# Swapping side chains in a minibinder against a PIN domain

The target is a PIN domain-containing protein from Alphaproteobacteria.

Target sequence: MWAHGPVEKLSPAARNALLSDDNEVLVSPVCAFEITTKYRIGKLPESEVLAKDFFRYVARAGFLEAPLTIRHAELAGRFAHDHKDPFDRLLIAQALVDDLVIVSNEKLFDDFGVNRLW

Starting binder sequence: GAALAAALVFVRFRRAGGRTARLRVPASTPDEQILPALRIYADAVVLAGVEDPPLDIVFSDDEGDDDALRRRAERLRRRFRELVRERLAAQ

A model of the two together, with the target as the first chain:
Amino acid sequence: MWAHGPVEKLSPAARNALLSDDNEVLVSPVCAFEITTKYRIGKLPESEVLAKDFFRYVARAGFLEAPLTIRHAELAGRFAHDHKDPFDRLLIAQALVDDLVIVSNEKLFDDFGVNRLW
Amino acid sequence: GAALAAALVFVRFRRAGGRTARLRVPASTPDEQILPALRIYADAVVLAGVEDPPLDIVFSDDEGDDDALRRRAERLRRRFRELVRERLAAQ
Repeated sequence: MWAHGPVEKLSPAARNALLSDDNEVLVSPVCAFEITTKYRIGKLPESEVLAKDFFRYVARAGFLEAPLTIRHAELAGRFAHDHKDPFDRLLIAQALVDDLVIVSNEKLFDDFGVNRLW
Repeated sequence: GAALAAALVFVRFRRAGGRTARLRVPASTPDEQILPALRIYADAVVLAGVEDPPLDIVFSDDEGDDDALRRRAERLRRRFRELVRERLAAQ
């Protein structure tokens, strides 16, 4: 689990940002939906613990919720780009509108001007 | 990576200054590939209610004193401001 799994899997920069008392760590409801959906359809069987009670996991990790608004969803649906994954598009819109840094090893986020930490 | 390896969280850094719109691209990226990102940024900052946001463009391959890249960054910043103004005027 990248956000709460073994610290060795994170880059030093990502680990330092997640451990710093000066930073807020937030989780999108989009992640809850993506994880539980992929678990249900057999595409992410290793996520069983998360998928069974994602809310509790977030609470125990001390993470805040990054609220998803109509403005985020509208931008995500509207912006012109080839990338079709609705989960990624919603996360990108949240990051851009709310000035959040995305913690991910996925370089595709760099195509959108999202600040990415890894 | 797999969805598990790319489990996404956000971080919000404590900031001394105001918000800056940011774009980080390789210097080799053609302008026609940068403009879509500028349009997305313009939409996002208008939705956020940010007035007159500066744009910070970083060319990831720029190691030296390159006047062409500086002029290019200035042109892109000017274009971004135009995109923001156009969107505000359309409201």

Nothing here was measured: all structures and effects on binding are a model's predictions.

## Trial 1: Pro36Phe

In the binder's first helix, Pro36 only grazes target Ala80. With phenylalanine there, the design ranks worse and the swap is dropped. The variant cannot be placed reliably on the target, so no contacts explain why.

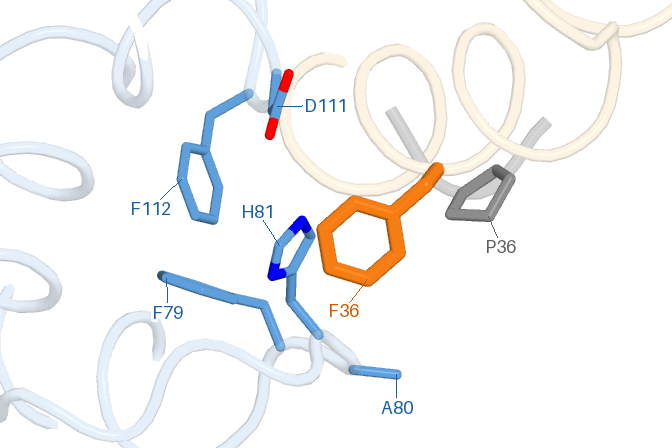
Pro36Phe, overlaid on the baseline pose near target Ala80, His81 and Phe112, with the old side chain gray, the new orange and target residues blue. Each close-up shows one of several predicted models, with close polar atoms joined by dashes; the discussion ignores those that don't recur across predictions.

## Trial 2: Val9Ala, Ala37Gln, Ile40Leu

Val9, in the binder's first strand, touches target Val25 and Val103. On the helix, Ala37 brushes target Asp111 and Phe112, and Ile40 meets target Phe79.

Predicted affinity is higher, and this becomes the baseline. Ala9 keeps only its backbone hydrogen bond to target Val103. Gln37 bonds to the backbone of target Asp111, while Leu40 reaches target Leu75, Phe79, Leu96 and Phe112. A better-seated helix may explain the gain, though no swap is isolated.

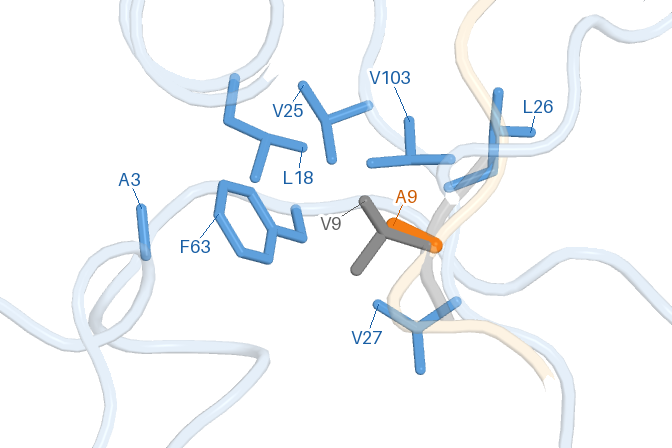
Val9Ala beside target Val25 and Val103.

## Trial 3: Leu4Arg, Ala7Ile, Phe10Leu

In the binder's opening loop, Leu4 contacts target Leu44 and Ala7 skims the surface around target Ile102. On the strand, Phe10 nestles among target Leu26, Ala66, Leu91, Gln94, Ala95, Leu100 and Ile102.

The set is predicted to be strongly deleterious, with no dependable placement. Leucine may underfill the ring's largely hydrophobic pocket, but the loop swaps could also contribute.

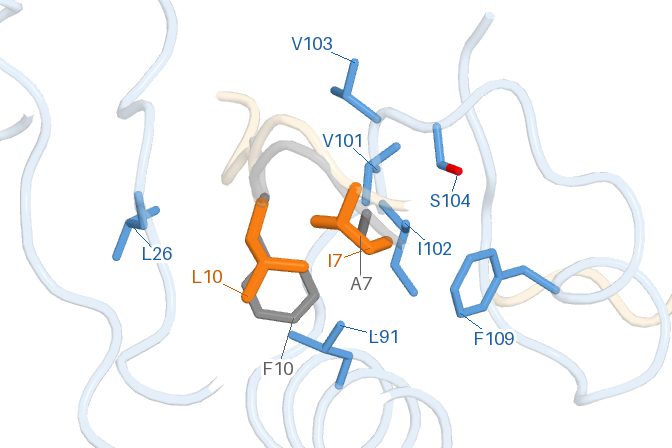
Phe10Leu and Ala7Ile near target Leu26, Leu91 and Ile102.

## Trial 4: Leu47Ala

Binder helix residue Leu47 lies against target Arg71, Leu75 and Val97. Shortening it is predicted to be neutral, and the baseline stays. Alanine retains only faint contact with target Arg71 and Val97, suggesting that this packing adds little.

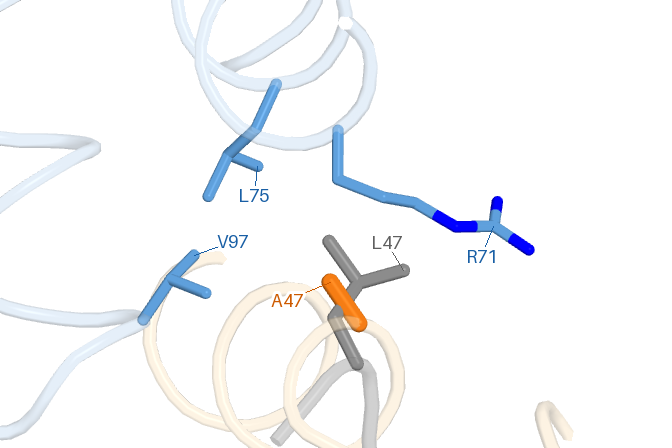
Leu47Ala with target Arg71, Leu75 and Val97.

## Trial 5: Asp43Ser, Ala44Leu, Ala48Glu

Along the binder helix, Asp43 touches target Leu75, Ala44 target Leu96 and Val97, and Ala48 target Val97.

The variant ranks far worse, and its position is uncertain. The alanines may allow a close approach to this hydrophobic patch that bulk or charge would prevent.

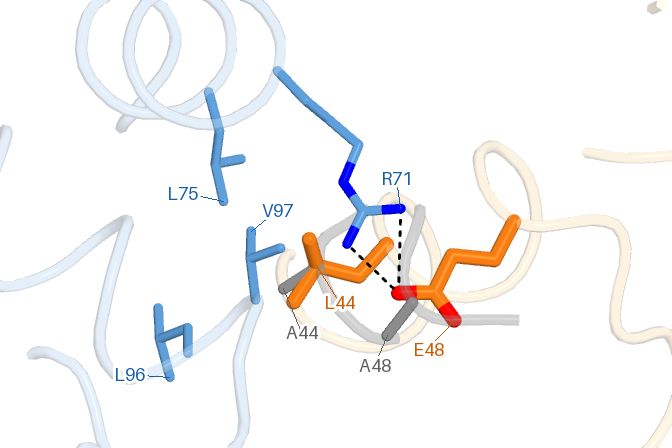
Ala44Leu and Ala48Glu near target Leu96 and Val97.

## Trial 6: Ala6Glu, Tyr41Arg, Leu47Ala

Binder loop residue Ala6 hydrogen-bonds through its backbone to target Ser104. On the helix, Tyr41 rests on target Leu96, and Leu47 on target Arg71, Leu75 and Val97.

Together the swaps are predicted to stabilize the complex, and all enter the baseline. Glu6 keeps the backbone bond, and Arg41 forms a salt bridge with target Asp99 and a hydrogen bond to the backbone of target Gly113. Leu47Ala again sheds packing and was neutral alone, so the gain probably involves one or both other swaps.

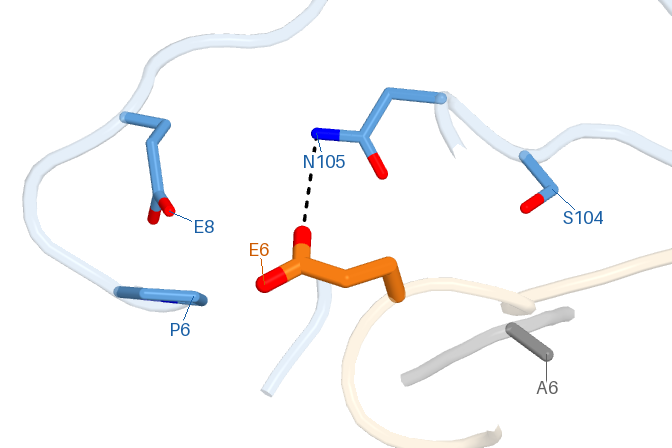
Ala6Glu near target Ser104 and Asn105, with the old binder overlaid on the new pose.

## Trial 7: Ala9Leu, Gln37Leu, Leu40Arg

The binder's Ala9 pairs with the backbone of target Val103. Its Gln37 lies along target Asp111, Phe112 and Gly113, and its Leu40 against target Phe79, Leu96 and Phe112.

Predicted affinity is lower. Leu9 gains hydrophobic partners, including target Leu18 and Phe63, but Leu37 leaves target Asp111. Arg40 bonds to that aspartate's backbone while losing target Phe79 and Leu96. Putting charge at a hydrophobic spot plausibly outweighs the added packing.

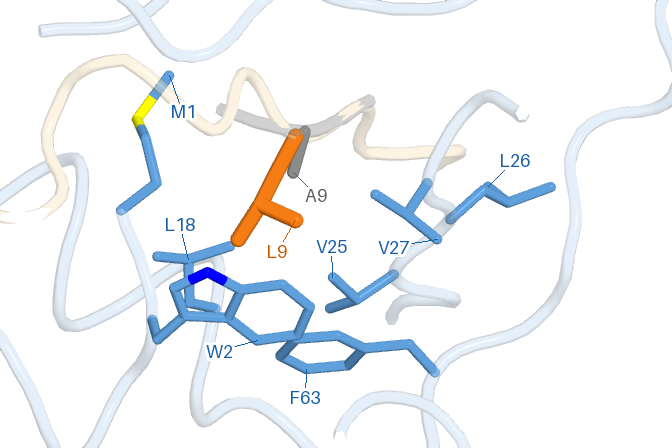
Ala9Leu among target Leu18, Val25, Val27 and Phe63.

## Trial 8: Glu6Ile, Ala9Leu, Phe10Asn

Binder Glu6 and Ala9 make backbone bonds to target Ser104 and Val103, respectively, while binder Phe10 fills its pocket.

This combination is predicted to be very harmful and yields no trustworthy arrangement. Small, polar asparagine is probably a poor substitute for the ring, although it is not tested alone.

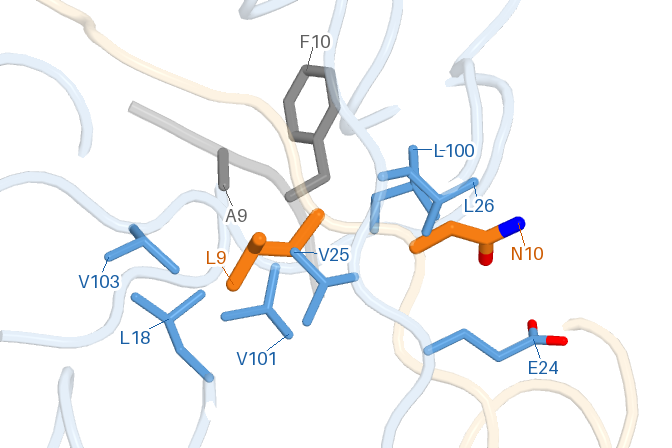
Phe10Asn and Ala9Leu, overlaid on the baseline pose near target Leu26, Leu100 and Val103.

## Trial 9: Ala2Glu, Phe10Lys, Gln37Phe

Binder loop residue Ala2 just reaches target Asp85. Binder Phe10 occupies the pocket, and Gln37 contacts target Asp111 through Gly113.

The design ranks far worse, with its docking unresolved. Burying lysine's charge is a likely cost, inseparable here from the other swaps.

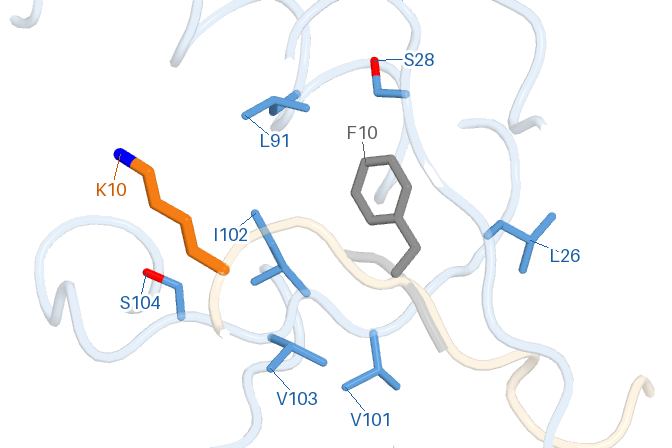
Phe10Lys, overlaid on the baseline pose near target Leu26, Leu91 and Ile102.

## Trial 10: Arg15Tyr

Arg15 sits in a binder loop without lasting target contact. Predicted affinity is much lower with tyrosine, which finds no steady partner either. The contacts do not explain this loss.

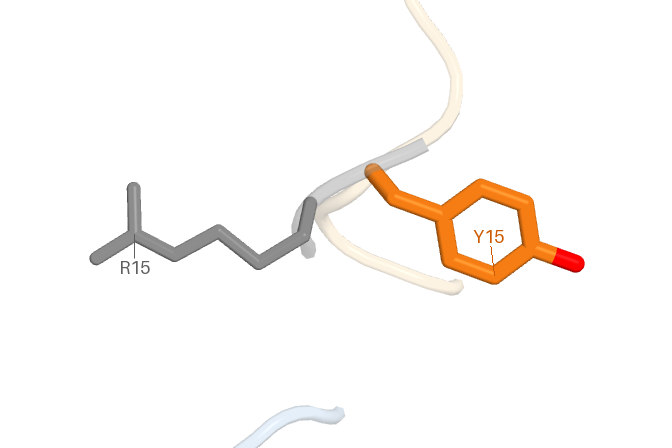
Arg15Tyr, with no target residue close enough to draw.

## Trial 11: Ala9His, Arg14Asn, Arg41Lys

On the binder, Ala9 pairs with target Val103, loop residue Arg14 bonds to the backbones of target Asp21 and Asp22, and Arg41 links target Asp99 and Gly113.

The swaps are predicted to destabilize the complex severely, and no clear binding mode emerges. Histidine may fit poorly, or the shorter replacements may miss the arginines' polar contacts.

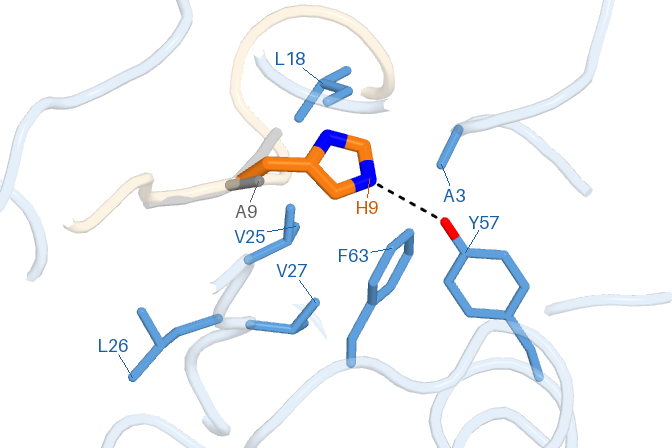
Ala9His near target Leu18, Val25 and Phe63.

## Trial 12: Leu8Val, Asp43Glu, Ala47Leu

Binder strand residue Leu8 touches target Trp2 and pairs with target Val103. On the helix, Asp43 meets target Leu75, and Ala47 grazes target Arg71 and Val97.

The set is predicted to be harmless, but is not kept. Val8 contacts target Leu91, Ile102 and Phe109, Leu47 regains its packing, and Glu43 forms a salt bridge with target Arg78. Binder Arg87 also lies near that arginine, so repulsion may offset the gains.

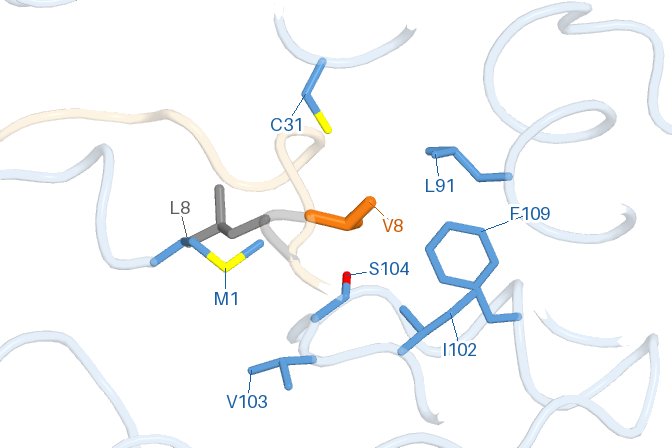
Leu8Val beside target Leu91, Ile102 and Phe109.

## Trial 13: Pro36Phe

Binder Pro36 now has no stable target contact. Phenylalanine is predicted to be strongly beneficial and joins the baseline.

The ring settles against target His81 and Phe112, while binder Gln33 and Gln37 gain hydrogen bonds to the backbones of target Asp111 and Asp110, respectively. The same swap ranked worse in trial 1, so the intervening swaps, perhaps those at nearby positions 37 and 40, appear to have prepared a place for it.

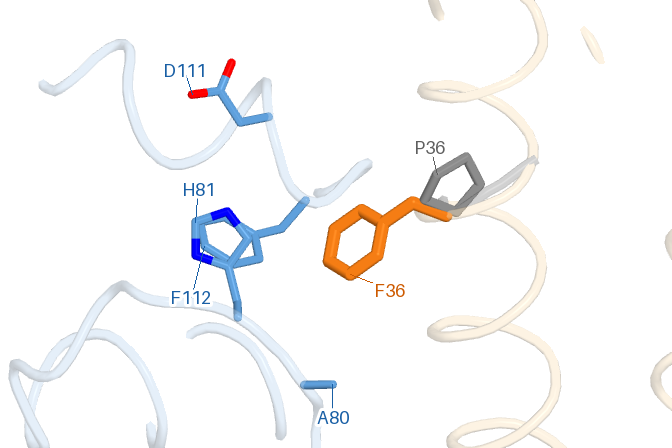
Pro36Phe with target His81, Asp111 and Phe112.

## Trial 14: Glu6Arg, Ala9Leu, Phe10Arg

Binder Glu6 lies near the like charges of target Glu34, Asp85, Asp88 and Glu106. Binder Ala9 and Phe10 keep their backbone pairing and pocket.

Predicted affinity is far lower, with no reliable pose. Arginine might suit the acidic patch, but a charge in the hydrophobic pocket probably overwhelms any benefit.

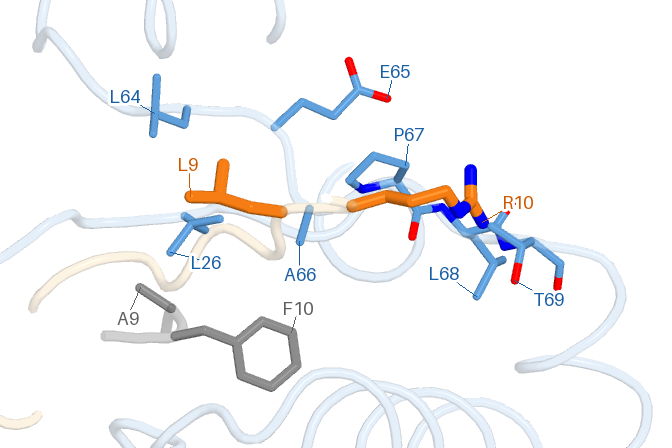
Phe10Arg and Ala9Leu, overlaid on the baseline pose near target Leu26 and Ala66.

## Trial 15: Arg41Met

In the current baseline, binder Arg41 hydrogen-bonds to the backbone of target Gly113. Methionine ranks far worse and leaves the placement in doubt.

Its side chain cannot donate that bond, which may explain the loss. Earlier designs docked with tyrosine here, however, so the need for arginine may depend on context.

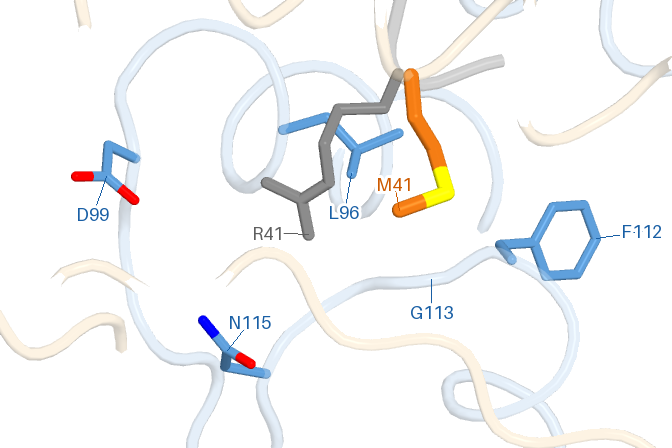
Arg41Met near target Leu96, Asp99 and Gly113.

## Trial 16: Ala5Leu, Phe10Glu, Val11Ala

Binder loop residue Ala5 brushes target Glu34. Next to Phe10 in its pocket, binder Val11 touches target Asn23 and Val103 and pairs with target Val101.

The swaps are predicted to be deleterious, and the binder shifts. Leu5 meets target Trp2 and Pro6, Ala11 meets target Cys31, and Glu10 ends up near the like charge of target Glu106. The pocket's poor match for a carboxylate may drive the move.

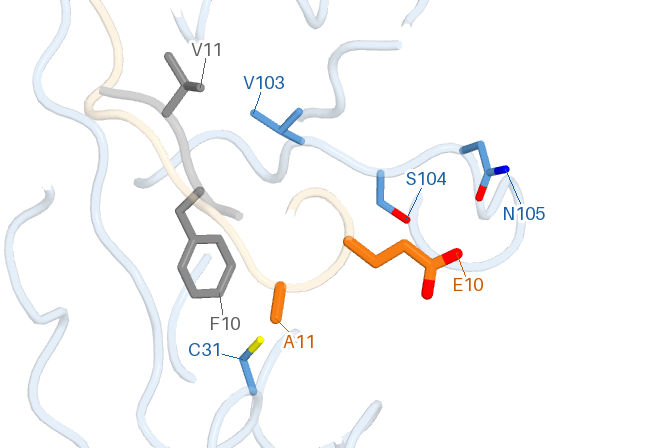
Phe10Glu and Val11Ala near target Cys31 and Val103, with the old binder overlaid on the new pose.

## What this target wants from a binder

The best design comes from trial 13 and ranks far better than the start. It carries Ala6Glu, Val9Ala, Pro36Phe, Ala37Gln, Ile40Leu, Tyr41Arg and Leu47Ala.

Final binder sequence: GAALAEALAFVRFRRAGGRTARLRVPASTPDEQILFQLRLRADAVVAAGVEDPPLDIVFSDDEGDDDALRRRAERLRRRFRELVRERLAAQ

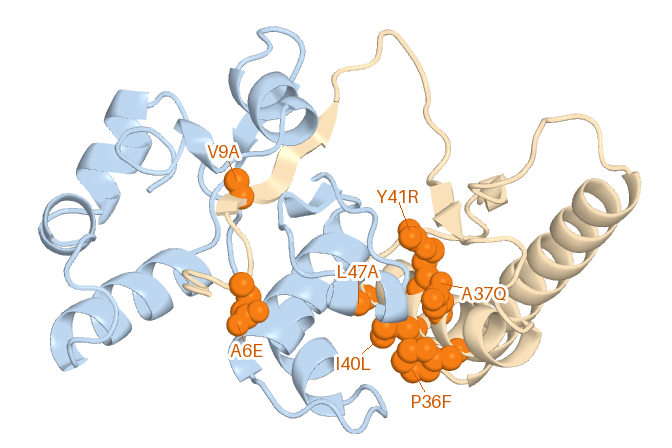
The final complex, with the target pale blue, the binder pale orange and side chains that differ from the start as orange spheres.

The predictions favor a binder strand, residues 8 to 12, that pairs with the target's backbone and sets Phe10 into the pocket around target Leu91, Leu100 and Ile102. Every variant replacing that ring ranks worse, though each also carries other swaps.

On the binder helix, they favor an aromatic ring at 36 once its surroundings suit it, and a hydrogen-bonding arginine at 41. Grouped swaps more tentatively support polar glutamine at 37, hydrophobic leucine at 40 and small residues at 44 and 48. Position 47 accepts leucine or alanine.

They disfavor charge at binder positions 10 and 40, bulk against target Leu96 and Val97 from position 44, and, for reasons the contacts leave open, tyrosine in place of binder Arg15.